Reading a Predicted Interface: One Minibinder, One Pair of Replacements at a Time

The target is a DUF4142 domain-containing protein from Thauera. Every structure and every ranking below is a prediction model's view of the complex, computed and never measured at the bench.

Target sequence: MAPHLTLASLLLVFAAGMTAQVHAADQQASTLSREACALVRHDIDAVSARIREAMAEHAKVPMRAADYETLAAALDSHFEALHTNRPTAGTQRVQASVLLSDMRDSVALMRRAARLDARQLAVLRIEQDHRLYELLLKTLDCAETPPTPNTADTAISR
Starting binder, the first parent: MDADEEEFRELLLEVFPYRSRRGSPDEKRGLAAEAAKLFPVQNGFSPERSASIQRFAAELVEELIEEMR

A model of the two together, with the target as the first chain:
Amino acid sequence: MAPHLTLASLLLVFAAGMTAQVHAADQQASTLSREACALVRHDIDAVSARIREAMAEHAKVPMRAADYETLAAALDSHFEALHTNRPTAGTQRVQASVLLSDMRDSVALMRRAARLDARQLAVLRIEQDHRLYELLLKTLDCAETPPTPNTADTAISR
Amino acid sequence: MDADEEEFRELLLEVFPYRSRRGSPDEKRGLAAEAAKLFPVQNGFSPERSASIQRFAAELVEELIEEMR
Repeated sequence: MAPHLTLASLLLVFAAGMTAQVHAADQQASTLSREACALVRHDIDAVSARIREAMAEHAKVPMRAADYETLAAALDSHFEALHTNRPTAGTQRVQASVLLSDMRDSVALMRRAARLDARQLAVLRIEQDHRLYELLLKTLDCAETPPTPNTADTAISR
Repeated sequence: MDADEEEFRELLLEVFPYRSRRGSPDEKRGLAAEAAKLFPVQNGFSPERSASIQRFAAELVEELIEEMR
């Protein structure tokens, strides 16, 4: 009798299991807790509201440099909060990071660009990235807790 | 390319979403079109000069989109 097949089978199964586990985690949609998702939605809505308020306040009197700087500070506060609650794993991780970085670059233009038309275009660029981030949010999994791979919760019916 | 066209190109490149290379061509065209509306107003261009800048912007953005592919 040859017990050597048993040891080789155990090693292969172990290695295959670890590889599959890693690949599955890399291909899953990004997941945020229910709390983090609520905070992200709050700050995304606040960005829209702040831009809309600034445009309404300046419907008759164009924004000056100081007005762009005030709006930039408010938007940057929201982008800081979005960064804190961004997906850090899953398929949306990189796109979220790129969009947030681009919006913060546009905040820098709002503060420092010499031309008012460049500052105005920076706000438009933020609006474009914000719409893409809203679409990204629709693809995130929002769970009260991270999904567990164990089915014991369903087996422990009360 | 005259001095106004060079200045417009510099404006567009300053605000163009370089890091977002996955941004759609339509986003880039939208930014170029808005820049082409704002730049003549800020410089007090005649209607003829404004139309010239808008044509330049439409050509320039297609060249930039092609370069970023």

1. What happens to the first binder helix in the Glu7Lys/Glu14Tyr mutant? In the parent, Glu7 packs against the target's Arg115 and forms a salt bridge with it, while Glu14 sits at the edge of Leu109, Ala113 and Ala118, making little contact. The mutant ranks worse, so the parent stays. The model settles on no reliable placement for either new side chain. A likely factor is charge: Lys7 would set a positive group facing the positive Arg115. The pair does not show what Tyr14 contributes.

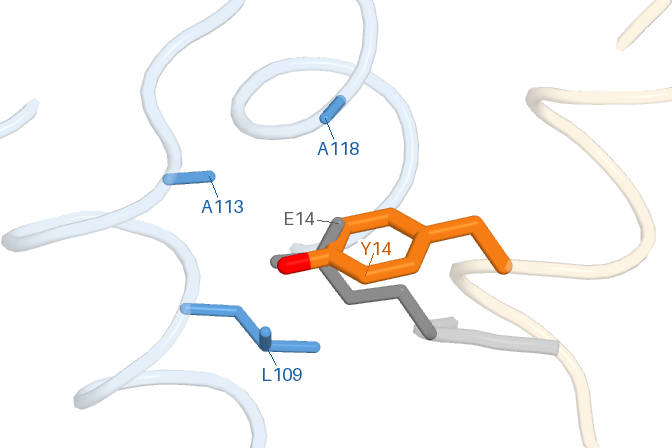
Close-up of Glu14Tyr, with the old side chain in gray, the new one in orange and the target's Leu109, Ala113 and Ala118 in blue. In every panel, a dashed line is a polar contact in that particular model; some don't hold up in repeat predictions, and the text doesn't count them.

2. Can the interface take larger aromatic groups, as in Val15Tyr/Ala35Trp? Val15, in helix 1, packs on the target's Ala118 and Leu121, and its backbone hydrogen-bonds to Arg125. Ala35, in helix 2, also rests on Leu121. The mutant is a far poorer predicted binder, and the parent is kept. No dependable contacts can be read for either replacement. Both side chains are much bulkier than the ones they replace, which may be more than the space around Leu121 allows, though the two effects cannot be separated.

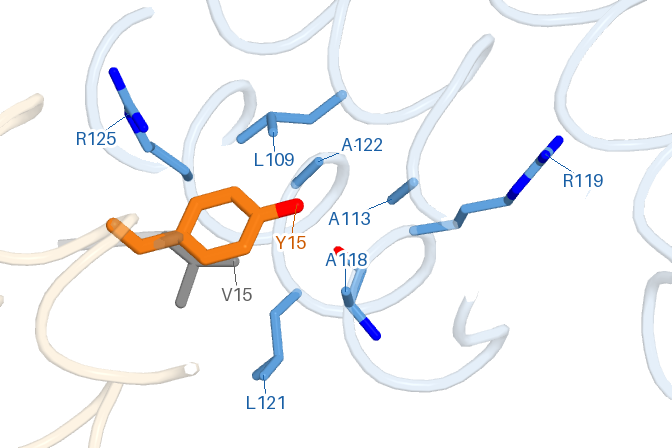
Close-up of Val15Tyr, laid onto the earlier design's pose, with target residues including Ala118, Leu121 and Arg125.

3. What if a charge is reversed and a small residue enlarged, in Glu27Arg/Ala35Leu? Glu27, in helix 2, lies near the target's Asp129, negative beside negative. Ala35 packs on Leu121. This mutant is predicted to destabilize the complex badly, and the parent remains. The predicted pose is too uncertain to show new contacts. Arginine should suit an acidic neighbor better than glutamate does, so charge alone does not account for the result; the larger Leu35 is a possible culprit, but nothing here isolates it.

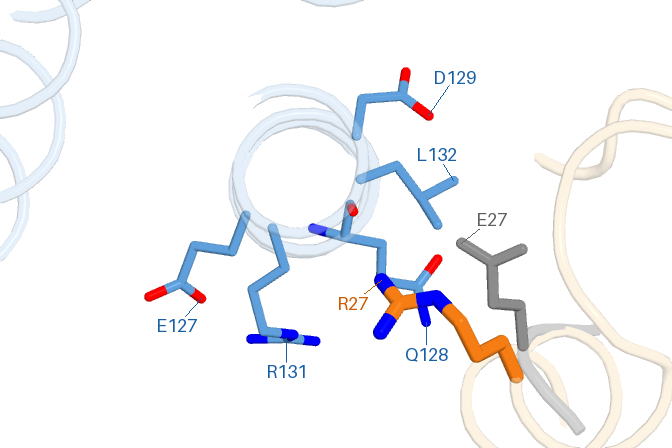
Close-up of Glu27Arg, laid onto the earlier design's pose, with the target's Glu127, Gln128, Asp129, Arg131 and Leu132.

4. How does lysine fare at the same position, in Glu27Lys/Glu34Gln? Glu27 still faces Asp129 as a like charge, and Glu34, further along helix 2, packs on the target's Leu124. The mutant outperforms the parent in silico and becomes the new parent. Lys27 now forms salt bridges with Asp102 and Asp129, packs on Leu132, and hydrogen-bonds to Gln128 through its own backbone. Gln34 keeps the contact with Leu124. Swapping a repulsive charge for an attractive one probably helps, although Gln34 may share the credit.

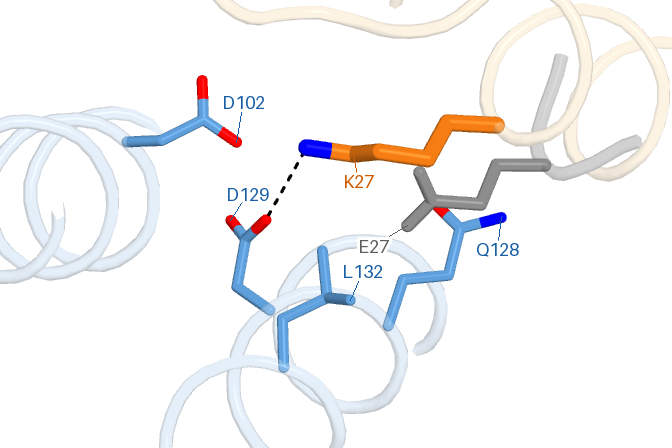
Close-up of Glu27Lys with the target's Asp102, Gln128, Asp129 and Leu132.

5. How much does the shape of two leucines matter, as tested by Leu11His/Leu38Val? Leu11, in helix 1, packs on the target's Asp117, Ala118 and Leu121. Leu38, in helix 2, covers Gln120 and Leu121. The replacements are predicted to be severely damaging together, and the parent holds its place. Neither new side chain has a trustworthy position. Histidine is more polar than leucine and valine is smaller, so both probably give up apolar packing; which loss weighs more is unknown.

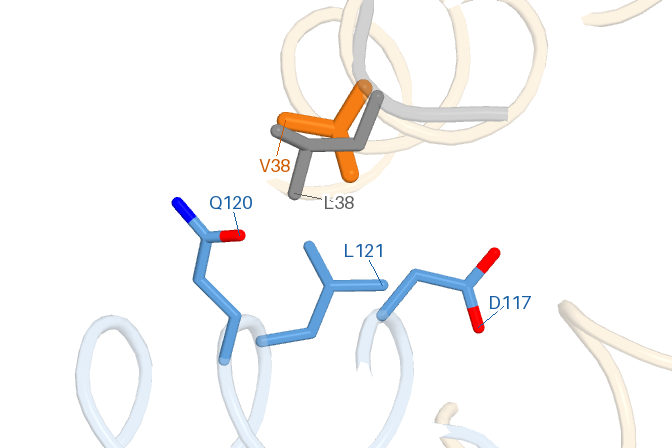
Close-up of Leu38Val, laid onto the earlier design's pose, with the target's Asp117, Gln120 and Leu121.

6. Would a charged group serve at position 38, in Pro17Met/Leu38Lys? Pro17, near the end of helix 1, packs on the target's Arg125, and Leu38 lies against Gln120 and Leu121. The mutant ranks far worse, leaving the parent unchanged. Again the model offers no firm pose from which to read contacts. Lysine carries a charge into a spot where leucine met the apolar Leu121, a plausible source of trouble, but Pro17Met could also contribute.

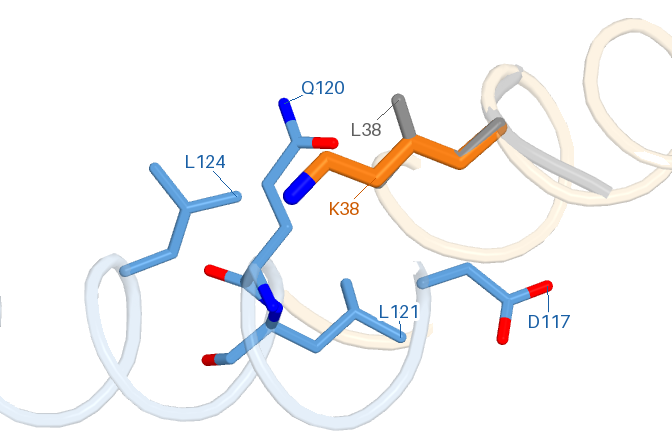
Close-up of Leu38Lys, laid onto the earlier design's pose, with the target's Asp117, Gln120, Leu121 and Leu124.

7. Do residues away from the target matter, as in Ser52Glu/Val61Ala? Both positions are in helix 3, and neither Ser52 nor Val61 holds any lasting contact with the target. The mutant is a better predicted binder and becomes the parent. Glu52 and Ala61 do not touch the target steadily either. The contacts therefore offer no explanation, and the gain cannot be assigned to one replacement or the other.

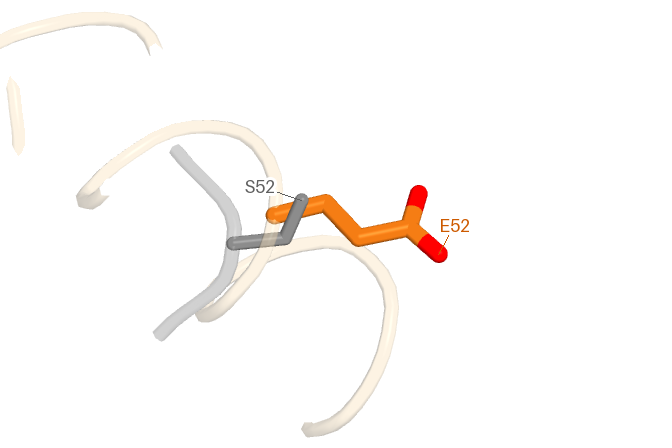
Close-up of Ser52Glu, where no target residue is close enough to be drawn.

8. Is any apolar side chain good enough at position 11, and is Tyr18 needed, in Leu11Phe/Tyr18Val? Leu11 packs on the target's Asp117, Ala118 and Leu121, while Tyr18, also in helix 1, hydrogen-bonds to Asp105. In silico the mutant underperforms by a wide margin, and the parent stays. The new contacts cannot be resolved with confidence. Valine cannot make a side-chain hydrogen bond as tyrosine can, which may hurt; Phe11 stays apolar but is larger, and its share of the loss is unclear.

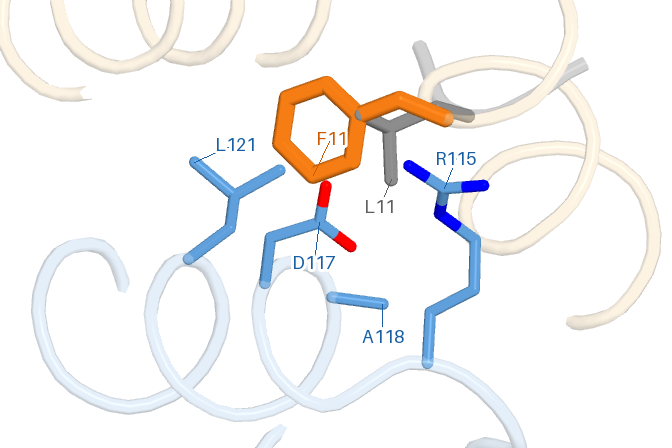
Close-up of Leu11Phe with the target's Arg115, Asp117, Ala118 and Leu121.

9. What does trading polar groups for apolar ones do in Arg19Phe/Gln42Leu? Arg19, in the loop after helix 1, packs on the target's Ser101 and Asp105 and forms a salt bridge with Asp105. Gln42, in helix 2, packs on Asp117 and hydrogen-bonds to its backbone. The mutant ranks better and is the next parent. Phe19 now packs on Asp102, Asp105, Ser106, Leu109 and Arg125, and Leu42 on Asp117 and Gln120. The whole pose shifts: Glu14 gains packing on Ala113 and Arg115 and a hydrogen bond to the backbone of Ala114, while Leu11 loses Leu121, and Val15 and Pro17 lose their contacts with Arg125. The broad contact of the large aromatic ring may outweigh the lost salt bridge, but Leu42 and the shift are bound up in the same result.

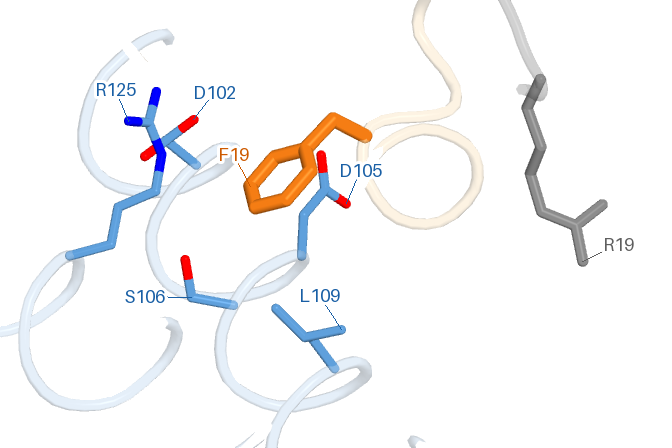
Close-up of Arg19Phe, the old binder laid onto the new pose, with the target's Asp102, Asp105, Ser106, Leu109 and Arg125.

10. Can the new Phe19 be trimmed while position 11 gains a charge, in Leu11Lys/Phe19Leu? In the shifted pose, Leu11 packs on the target's Arg115, Asp117 and Ala118, and Phe19 spans Asp102, Asp105, Ser106, Leu109 and Arg125. The mutant is predicted to be highly damaging to the complex, so the parent continues. No clear placement emerges for either side chain. Lys11 would bring a positive charge close to Arg115, and Leu19 lacks the aromatic ring; either change could plausibly cost binding in the model.

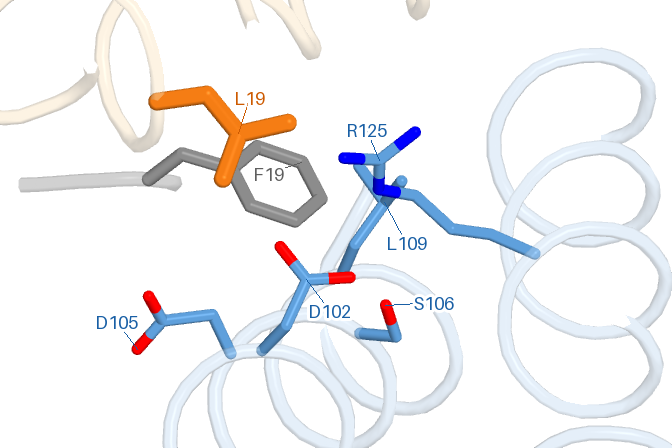
Close-up of Phe19Leu, laid onto the earlier design's pose, with the target's Asp102, Asp105, Ser106, Leu109 and Arg125.

11. Would more apolar surface help at two polar positions, in Glu14Leu/Gln34Met? Glu14 packs on the target's Ala113 and Arg115 and hydrogen-bonds to the backbone of Ala114. Gln34 hydrogen-bonds to Arg125 and Gln128. The mutant is a poorer predicted binder, and the parent is retained. Leu14 keeps only Arg115, whereas Met34 packs on Leu121, Leu124, Arg125 and Gln128, and the backbone of Lys27 gains a hydrogen bond to Arg125. The added packing does not rescue the design, perhaps because both replacements remove polar side chains that were hydrogen-bonding.

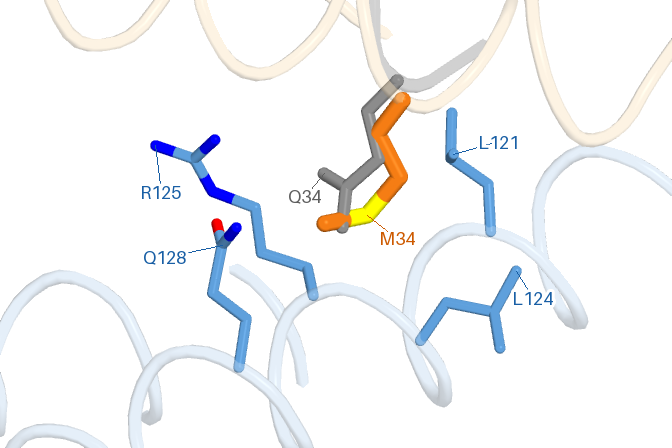
Close-up of Gln34Met with the target's Leu121, Leu124, Arg125 and Gln128.

12. Are small adjustments tolerated in helix 1, as in Glu10Gln/Val15Leu? Glu10 only grazes the target's Arg115, and Val15 packs on Leu109, Ala118 and Leu121. The mutant ranks far worse, and the parent survives. Yet the contacts look the same: Gln10 still grazes Arg115, and Leu15 meets the same three residues. Contacts alone do not explain so large a drop. Glutamine does remove a negative charge near Arg115, but whether that matters here is uncertain.

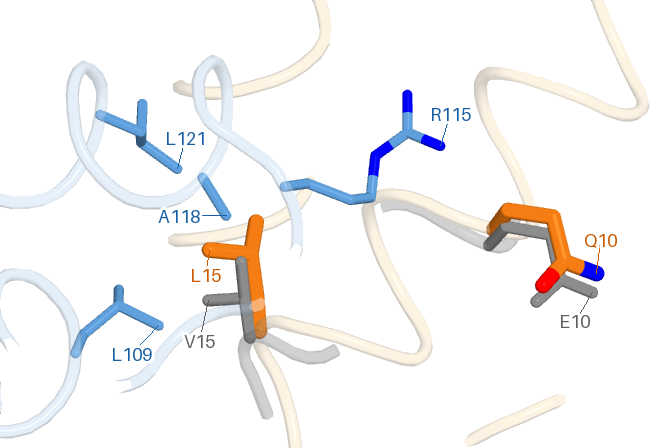
Close-up of Val15Leu and Glu10Gln with the target's Leu109, Arg115, Ala118 and Leu121.

13. How does leucine do at position 19 beside a different partner, in Phe19Leu/Leu31Met? Phe19 packs on the target's Asp102, Asp105, Ser106, Leu109 and Arg125, and Leu31, in helix 2, packs on Arg125. This mutant underperforms in silico, so the parent is unchanged. Leu19 makes only slight contact with Asp105. Met31 keeps Arg125 and adds Leu121, and Lys27 gains packing on Asp102. The smaller, non-aromatic Leu19 covers much less of the target, the likelier reason for the loss.

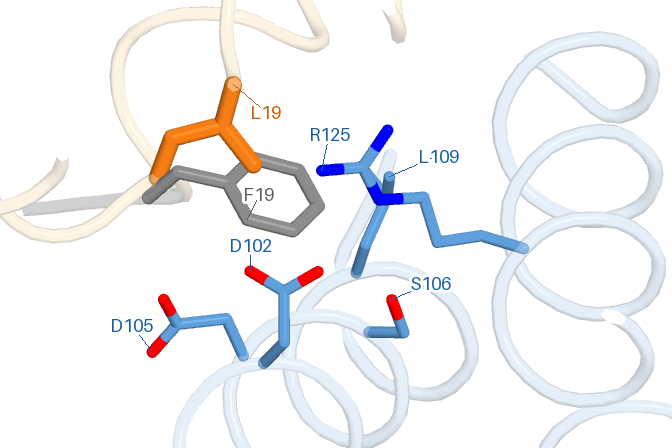
Close-up of Phe19Leu with the target's Asp102, Asp105, Ser106, Leu109 and Arg125.

14. What if position 19 shrinks further while position 38 takes a charge, in Phe19Ala/Leu38Arg? Phe19 has the same five target neighbors as before, and Leu38 packs on Gln120, Leu121 and Leu124. The mutant is predicted to destabilize the complex, and the parent stands. Ala19 just reaches Asp105. Arg38 hydrogen-bonds to Gln120 and packs on Leu124 but loses Leu121. Elsewhere, Glu14 gains packing on Ala118 and Lys27 a salt bridge with Asp105. These gains do not compensate in the model, probably because so much apolar contact is gone.

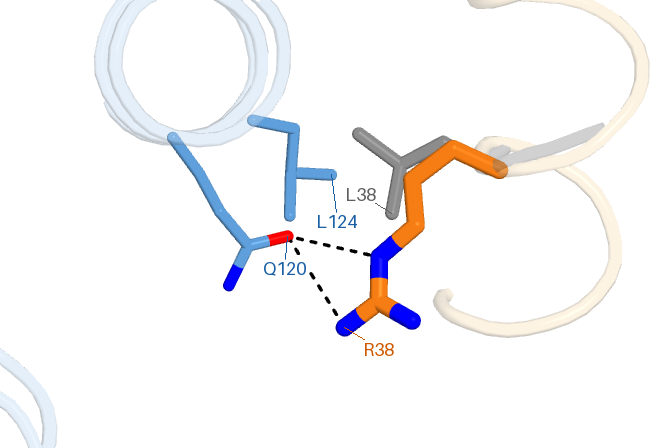
Close-up of Leu38Arg, the old binder laid onto the new pose, with the target's Gln120 and Leu124.

15. Could an aromatic ring at position 14 make up for losing one at 19, in Glu14Tyr/Phe19Leu? Glu14 packs on the target's Ala113 and Arg115 and hydrogen-bonds to the backbone of Ala114; Phe19 again covers its five residues. The mutant is a much poorer predicted binder, and the parent is kept. Tyr14 retains all of Glu14's contacts and adds Ala118, but Leu19 reaches only Ser106 and Leu109. Tyr18 loses Ala108 and Arg112, and Gln34 exchanges its bond to Gln128 for contacts with Leu124, including a hydrogen bond to its backbone. Lost packing around positions 18 and 19 is the plausible cause.

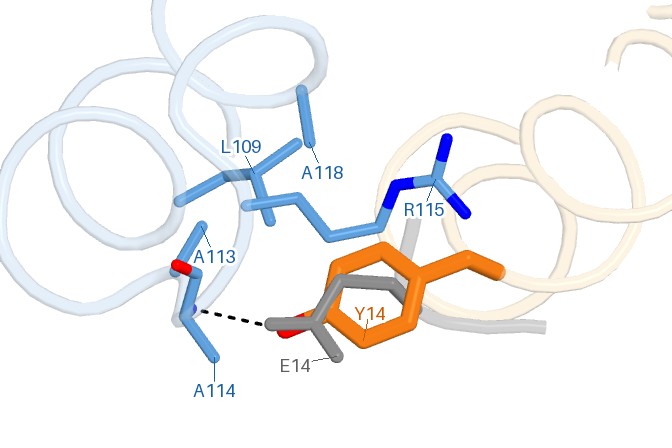
Close-up of Glu14Tyr with the target's Leu109, Ala113, Ala114, Arg115 and Ala118.

16. What follows from Glu7Pro/Leu42Gln, which restores the original residue at position 42? Glu7 forms a salt bridge with the target's Arg115, and Leu42 packs on Asp117 and Gln120. The mutant ranks far worse, and the parent remains. Pro7 scarcely meets Arg115, while Gln42 hydrogen-bonds to Gln120 but no longer packs on Asp117. Lys27 gains packing on Asp102, a salt bridge with Asp105 and a backbone hydrogen bond to Arg125, to no net benefit. Proline has no charge to offer Arg115, which probably matters, though Gln42 may also play a part.

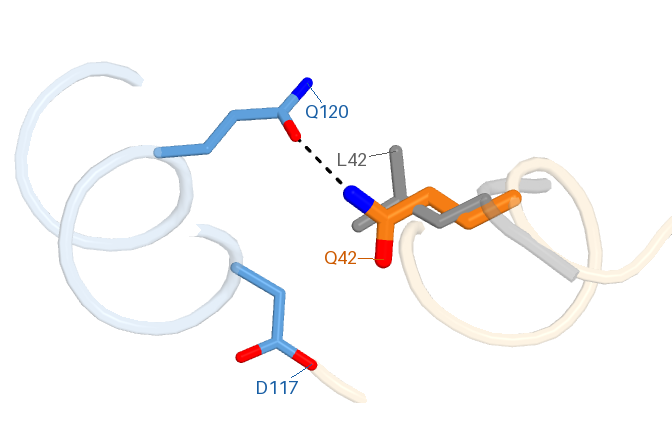
Close-up of Leu42Gln with the target's Asp117 and Gln120.

17. Can helix 1 do without both its charge at 7 and its bulk at 11, in Glu7Gln/Leu11Ala? Glu7 holds the salt bridge with the target's Arg115, and Leu11 packs on Arg115, Asp117 and Ala118. The replacements are predicted to be strongly damaging as a pair, and the parent is not displaced. The model gives no settled view of Gln7 or Ala11. Glutamine is neutral and alanine is small, so a lost charge pair and lost packing are both reasonable explanations.

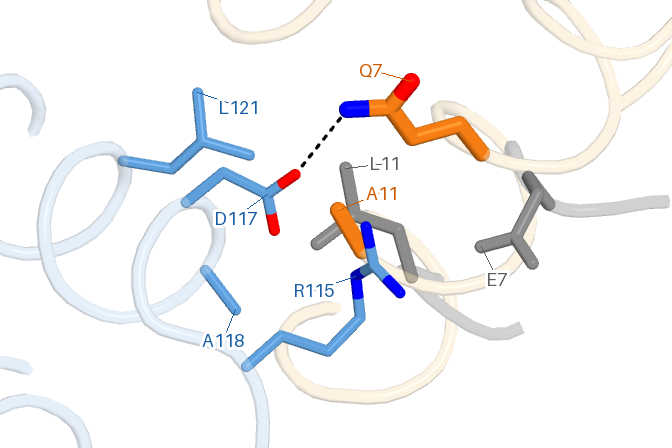
Close-up of Leu11Ala and Glu7Gln with the target's Arg115, Asp117, Ala118 and Leu121.

The overall best is therefore the mutant from the ninth paragraph, which carries Arg19Phe, Glu27Lys, Glu34Gln, Gln42Leu, Ser52Glu and Val61Ala, and ranks far better than the starting design.

Final binder: MDADEEEFRELLLEVFPYFSRRGSPDKKRGLAAQAAKLFPVLNGFSPERSAEIQRFAAELAEELIEEMR

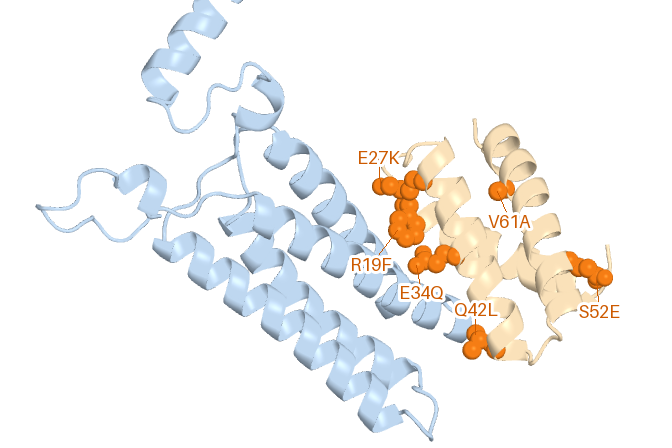
The whole final complex, with the target in pale blue, the binder in pale orange and the side chains that differ from the start as orange spheres.

What does this target want from a binder? The predictions favor a mostly apolar core ringed by well-matched polar groups. At position 11, leucine fits beside Arg115, Asp117 and Ala118; histidine, phenylalanine, lysine and alanine all appear in mutants that rank far worse. At position 38, leucine covers Gln120, Leu121 and Leu124, and valine, lysine and arginine all come with losses. Val15 and Ala35 seem best left small, since larger residues there accompany large drops, though always with a second replacement.

Position 19 favors a large aromatic side chain: phenylalanine spans Asp102 to Arg125, and leucine or alanine does worse with every partner tried. Leucine at 42 looks favorable, but its evidence is always shared.

Charge should answer charge. The predictions favor a negative residue at 7 facing Arg115 and a lysine at 27 facing Asp102. Arginine at 27 remains unresolved, because it was tried only alongside Ala35Leu. Glutamate at 14 and glutamine at 34 appear useful for their hydrogen bonds, and apolar replacements there bring no gain.

What to avoid, then, is charge or lost bulk at the leucine positions, a shrunken residue at 19, and a positive or neutral one at 7. Helix 3 adds a caution: replacements that never touch the target can still shift the prediction, for reasons its contacts do not reveal.